Designing a small binder for a DinB family protein

How can a small protein grip a surface that mixes oily and charged groups? This site on a DinB family protein from Cytophagaceae sets aromatic rings and aliphatic side chains among arginines, aspartates and histidines. A binder must cover the nonpolar parts without stranding polar groups that lose their water.

Target sequence: MSLLKELIALYDRDLKALRNEIESYPDDASVWKKAEGINNPGGNVFLHLMGNLNTFFGAVYANTGYVRDRPLEFSASGISRAKLLAMLDEIHPIVLQVLRDFPAEKLGEIYPIKIFDEEKTVSYIFIHLETHLAYHLGQMNYHRRILS

Starting binder, 75 residues: SYKNLSESERQLAKFLKEKYGKDLTEEQIKELYSIFKFPPNMTFEEVKEKIKKLIGEGYLKEFIEFFFEDGMYYI

Predicted starting complex, target first:
């Protein structure tokens, strides 16, 4: 059994589910609609996921040159679903390729950038980022479902 | 308007004005914005102290929840 093979399957599944969530909003405006009891509309959660994946896979391992603007992830609005899907179409294959190319013997090494107050292994971060994706996917699903 | 701020910095300034009624200077906005620097150059405790200094302890929890979900500011 390979951790990387399982992660490839889970990331692919959940990025496809993320695509489906964006496609399932009834219109572009609903993606940004504020809902009572929810801090961030689904569009902002989506931008957060794009910033996260473009940083921790794209910039760190795929040398994309991505420069994250985290405050903008939570303050932007008005981006069409088509443009959001284009962002996803760009990063989805990058995430999978990084995982496919990753040397299994390096999974126990410390992740190259300290992003918690404690050092973490690459394997921990890859698992965490999948759980983070799934967590936010659930938030988006419920944001979409409670809108009417 | 904040002539020397980036669009992202202006959005932070707008958020602070609309949400908390805070009118920070350009220098204060840039200082607060630095908590989002990647790669990170401060601990989460240092981030919290900077927020408290610039916008007040009474806003700390809400600001963290809005921008730093679950207390992990780089995720």

Every structure and binding effect described here is computed, and none is measured. Each variant mutates the current lead, which is initially the starting binder.

1. What happens with Ser8→Asp, Phe38→Tyr, Phe44→Glu and Phe66→Tyr? Prediction: The set is expected to hurt and yields no reliable bound structure. In the current lead, Ser8 hydrogen-bonds to target Asp69, the Phe44 backbone bonds to target Asp117, loop residue Phe38 rests on target Thr55, Phe56 and Ile113, and Phe66 makes little contact. The new acids may repel those aspartates, but no single mutation can be blamed.

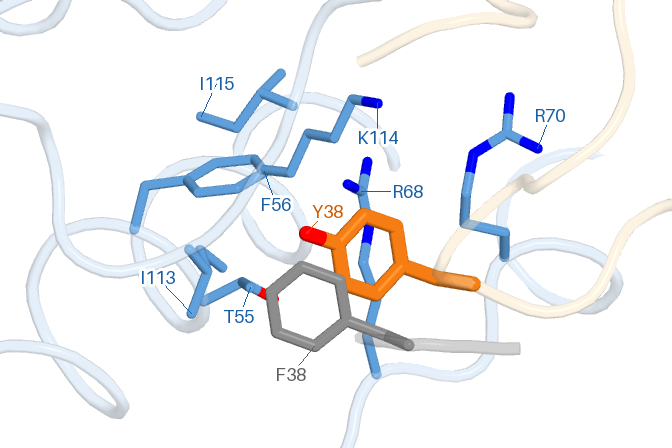
Phe38→Tyr near target Thr55, Phe56 and Ile113, with the old side chain gray, the new one orange and target residues blue. Here and below, any dashes link polar atoms that lie close in one sampled model; the text goes by what most predictions agree on, which may be fewer bonds.

2. What does Phe15→Leu do in helix 1? Prediction: Computed affinity increases, and this variant becomes the current lead. Phe15 has no consistent contact, whereas leucine sits against target Ser75. Binder Phe66 also settles against target Asn39 and Asn40, although a few contacts fade elsewhere. The smaller side chain may let the surfaces fit more closely in this design.

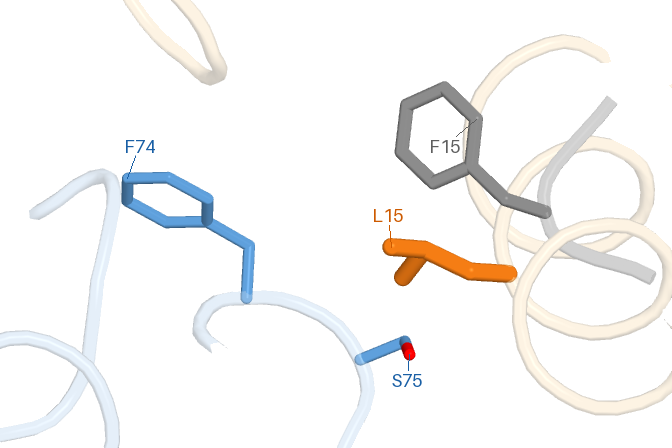
Phe15→Leu beside target Phe74 and Ser75.

3. How do Glu18→Arg, Phe36→Leu, Phe67→Met and Glu69→Ile fare together? Prediction: The variant is predicted to bind more weakly. Glu18's salt bridge to target Lys34 gives way to neighboring positive charges, Ile69 cannot keep the hydrogen bond to target His136, and Leu36 loses touch with target Arg70. Met67 keeps its backbone bond to that arginine. The polar losses are plausible causes, though not tested separately.

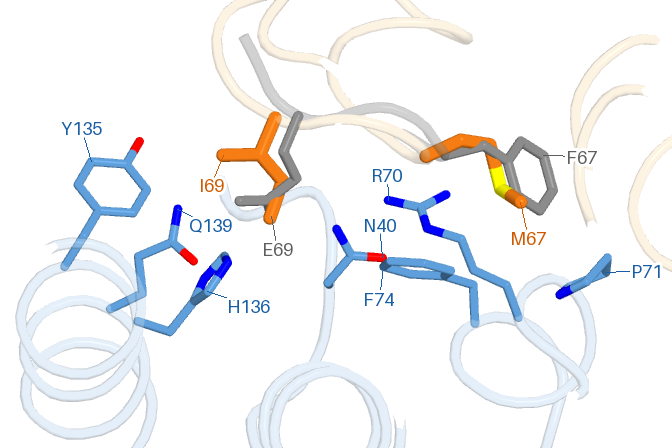
Glu69→Ile and Phe67→Met with target Arg70, Pro71, Phe74 and His136.

4. Does Glu65→Ile in helix 4 matter? Prediction: It is expected to hurt. Either side chain only grazes target Asn39, so direct contacts explain little. Elsewhere, some contacts form while binder Glu69 loses its hydrogen bond to target His136. A largely exposed position may suit a charged residue better.

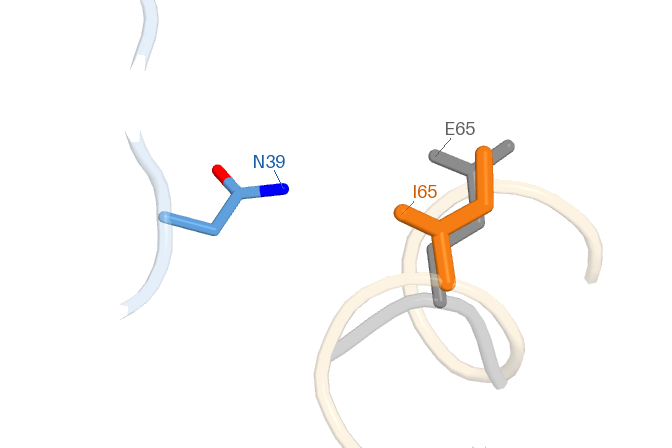
Glu65→Ile near target Asn39.

5. What about Leu12→Phe with Lys37→Asn? Prediction: The pair is expected to help, and both mutations are carried forward. Position 12 contacts target Pro71 before and after. In the loop, Lys37 has no lasting partner, but Asn37 hydrogen-bonds to the backbone of target Arg70 and touches Pro71. A short, neutral amide plausibly suits this spot beside an arginine, though the credit cannot be divided.

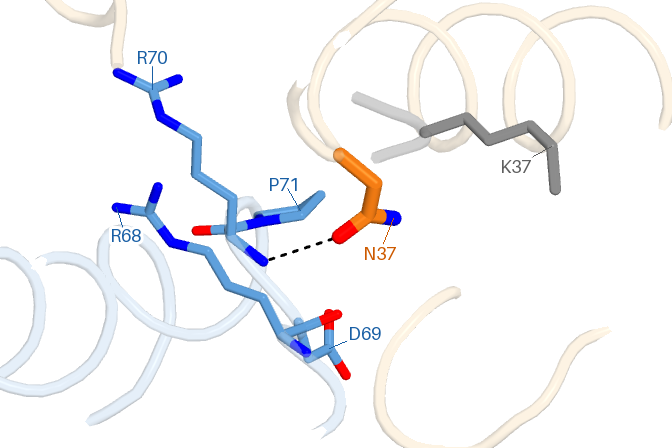
Lys37→Asn by target Arg68, Asp69, Arg70 and Pro71.

6. What follows from Ile75→Phe at the binder's C-terminus? Prediction: Computed affinity is essentially unchanged, so the current lead stays. Isoleucine touches target Phe56 and Ile115, while phenylalanine keeps the Ile115 contact. The larger ring apparently adds no useful packing.

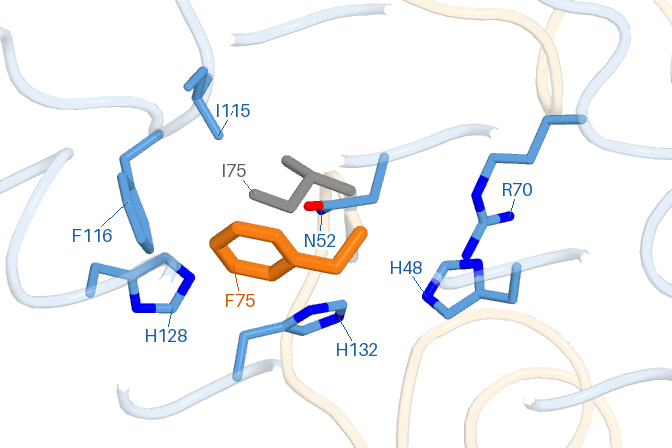
Ile75→Phe among target His48, Ile115, Phe116 and His132.

7. How does Phe36→Val in helix 2 affect binding? Prediction: This variant is predicted to bind more tightly and becomes the current lead. Phe36 lies against target Pro71. Val36 keeps that contact, reaches target Phe74 and forms a backbone hydrogen bond to target Arg70. Binder Phe66 and Phe68 also gain packing, suggesting that the compact side chain lets the main chain approach more closely.

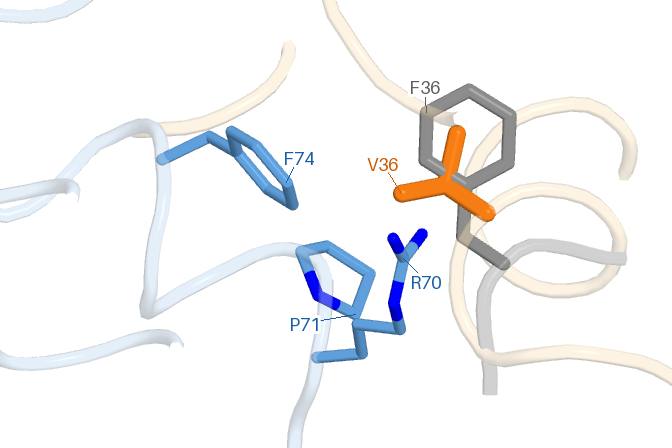
Phe36→Val with target Arg70, Pro71 and Phe74.

8. What comes of Phe12→Trp, Leu15→Glu, Phe44→Ser and Phe66→Leu? Prediction: Computed affinity decreases sharply. Trp12 still meets target Pro71, and Ser44 adds a hydrogen bond to target Asp117. However, positions 15 and 66 both lose target Phe74, as does binder Val36. Uncovering that ring and placing a charge nearby probably costs more than the new bond repays.

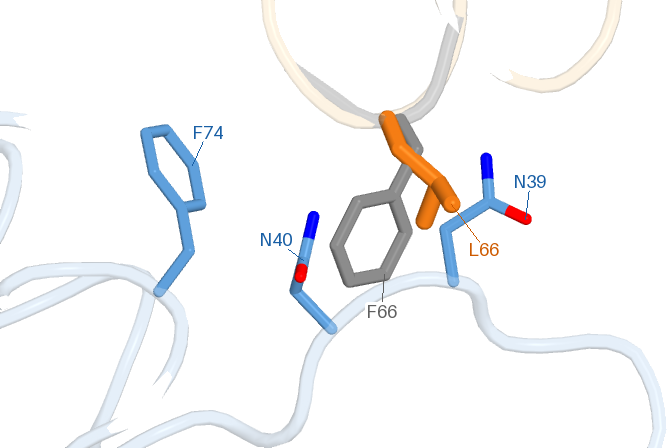
Phe66→Leu near target Asn39, Asn40 and Phe74.

9. What is the effect of Asn37→Tyr? Prediction: It is expected to hurt badly, and no dependable bound arrangement emerges. Asn37 bonds to the backbone of target Arg70 and fits against target Pro71. The earlier lysine lacks that bond yet allows a complex, so tyrosine's rigid bulk may be an additional problem.

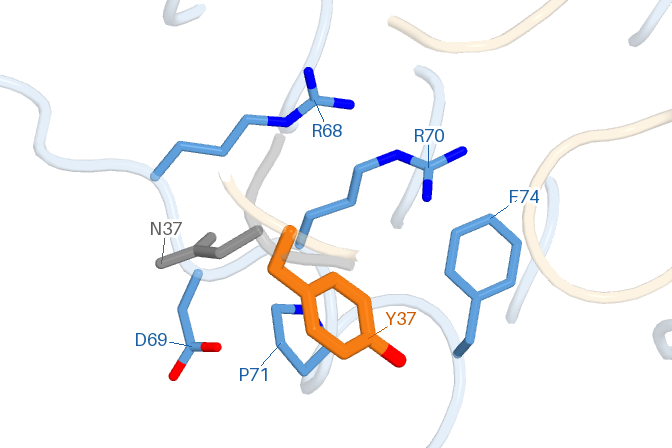
Asn37→Tyr by target Asp69, Arg70 and Pro71.

10. Does the loop mutation Thr43→Ser change anything? Prediction: Modelled binding holds roughly steady, and the mutation is not kept here. Threonine leans on target Asp117, while serine, a methyl group smaller, hardly reaches it. That contact seems dispensable.

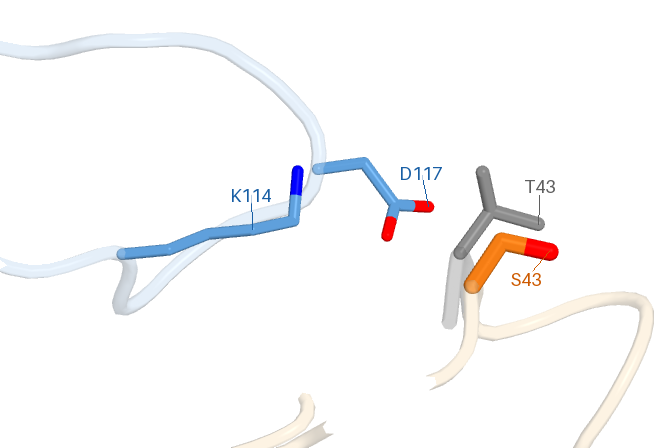
Thr43→Ser near target Lys114 and Asp117.

11. How does Glu69→His compare? Prediction: Expected affinity is about level, leaving the current lead in place. In its loop, Glu69 hydrogen-bonds to target Tyr135 and Gln139, whereas histidine bonds to and packs with target His48 and His136. One set of polar partners appears to substitute for another.

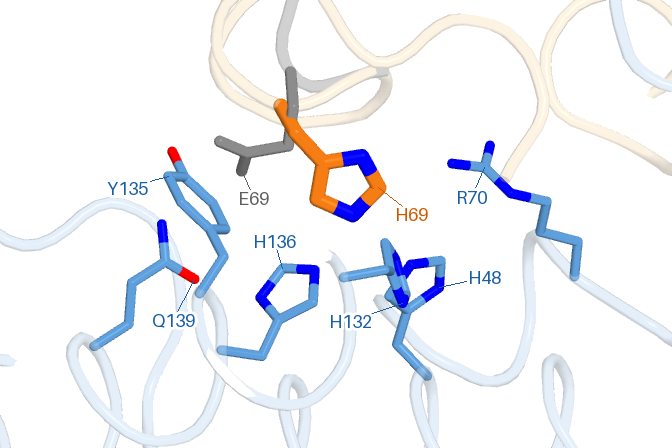
Glu69→His among target His48, Tyr135, His136 and Gln139.

12. And Leu15→Met? Prediction: It is expected to make little difference and is set aside. Both side chains cover target Phe74 and Ser75, consistent with their similar size and nonpolar character.

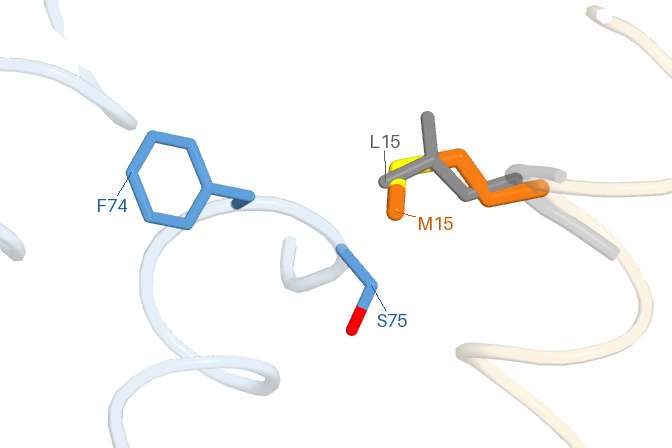
Leu15→Met beside target Phe74 and Ser75.

13. What results from Leu15→Tyr, Tyr33→Arg, Phe38→Met and Tyr74→Leu? Prediction: The variant is predicted to bind much more weakly. Tyr15 and Leu74 retain their predecessors' contacts, and Arg33 turns a hydrogen bond with target Asp69 into a salt bridge. Position 38 shifts from target Ile115 to Arg70, while binder Phe66 and Phe68 lose packing. Removing several aromatic rings may loosen the fit, but the cause is unresolved.

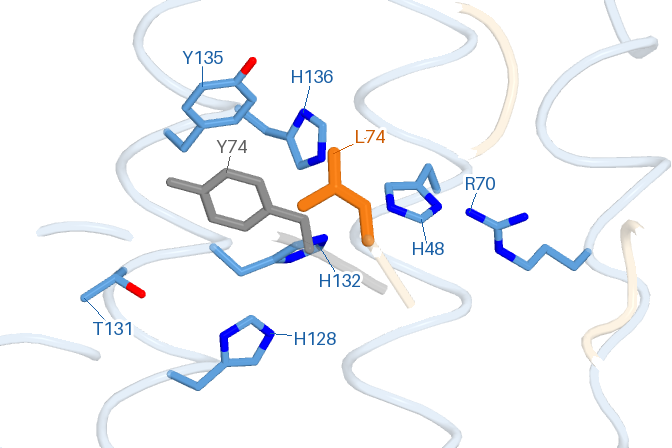
Tyr74→Leu near target Arg70, His132 and Tyr135.

14. What does the reversal Leu15→Phe do? Prediction: Computed affinity barely moves, and leucine stays. Phe15 touches target Ser75 but loses Phe74, while binder Phe44 and Val47 gain contact with target Phe116, perhaps compensating. Leucine's earlier advantage therefore seems to depend on the surrounding sequence.

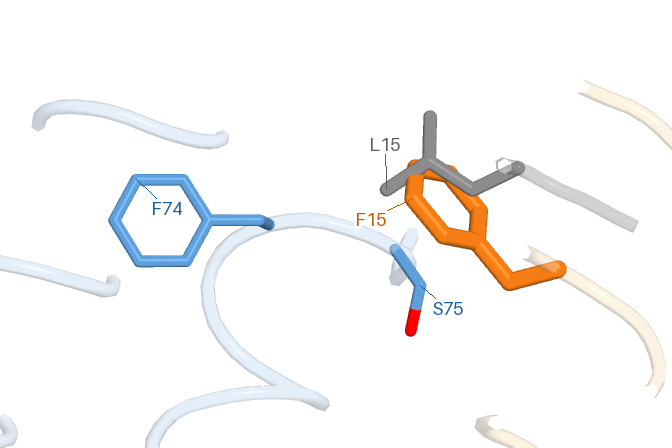
Leu15→Phe beside target Phe74 and Ser75.

15. How do Gln11→Leu, Lys19→Gln, Thr43→Ser and Phe44→Lys act together? Prediction: They are expected to help, and all enter the current lead. Positions 11 and 19 in helix 1 remain peripheral, and Ser43 has no stable contact. In helix 3, Lys44 lies against target Asp117, replacing a backbone hydrogen bond, and binder Phe38 gains target Thr55 and Arg68. Fewer positive charges near target Lys34 and more near Asp117 could help, though no new salt bridge appears and the contributions are not separated.

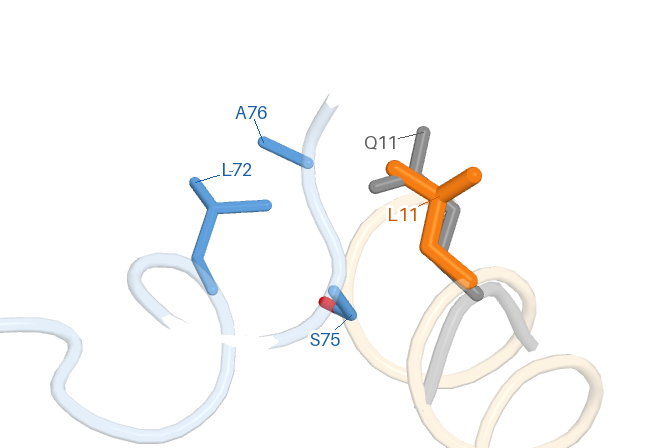
Gln11→Leu near target Leu72, Ser75 and Ala76.

16. What do Phe67→Tyr and Tyr73→Trp bring? Prediction: Modelled affinity remains similar, so neither is adopted. Tyr67 preserves the backbone bond to target Arg70 and the contact with target Phe74, while Trp73 still meets target Phe116. Extra packing around Phe116 may be offset by the loss of binder Phe66's backbone bond to target Asn40.

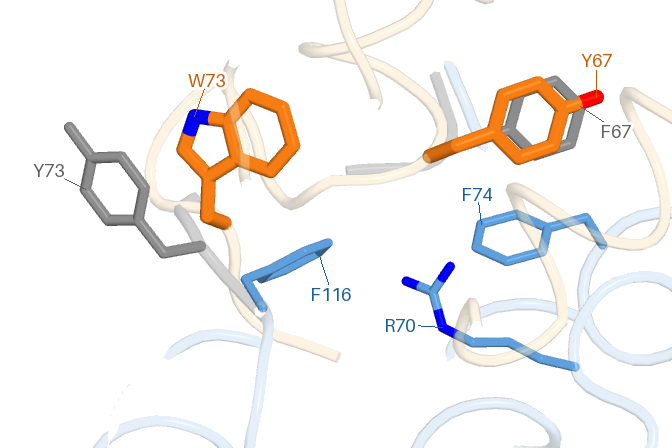
Phe67→Tyr and Tyr73→Trp with target Arg70, Phe74 and Phe116.

The best design is variant 15, which is predicted to bind far more tightly than the starting binder and has a confidently modelled interface.

Final sequence: SYKNLSESERLFAKLLKEQYGKDLTEEQIKELYSIVNFPPNMSKEEVKEKIKKLIGEGYLKEFIEFFFEDGMYYI

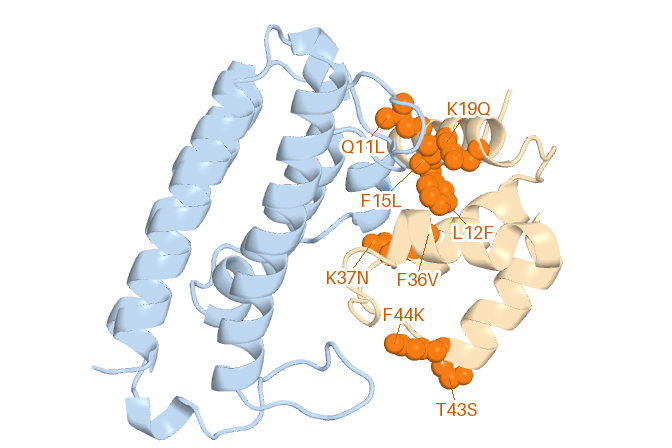
The final complex, with the target pale blue, the binder pale orange and side chains that differ from the start as orange spheres.

What does this target want from a binder? The predictions favor nonpolar cover for target Pro71 and Phe74, supplied by binder Phe12, Leu15, Tyr33, Val36, Phe66 and Phe67. Position 36 does best small, while position 15 tolerates leucine, methionine or phenylalanine. Target Arg70 anchors hydrogen bonds from the short amide of Asn37 and the backbones of Val36 and Phe67. Aromatic rings extend the interface, with binder Phe38 on target Thr55, Phe56 and Ile113, and binder Tyr73 on target Phe116.

Around this core, the favored design matches polar partners: binder Glu18 with target Lys34, Tyr33 with target Asp69, and Lys44 beside target Asp117. Binder position 69 accepts glutamate or histidine. The predictions argue against tyrosine at binder position 37 and isoleucine at 65. Less directly, because the evidence comes from combined mutations, they discourage pairing like charges across the interface or stripping nonpolar cover from target Phe74.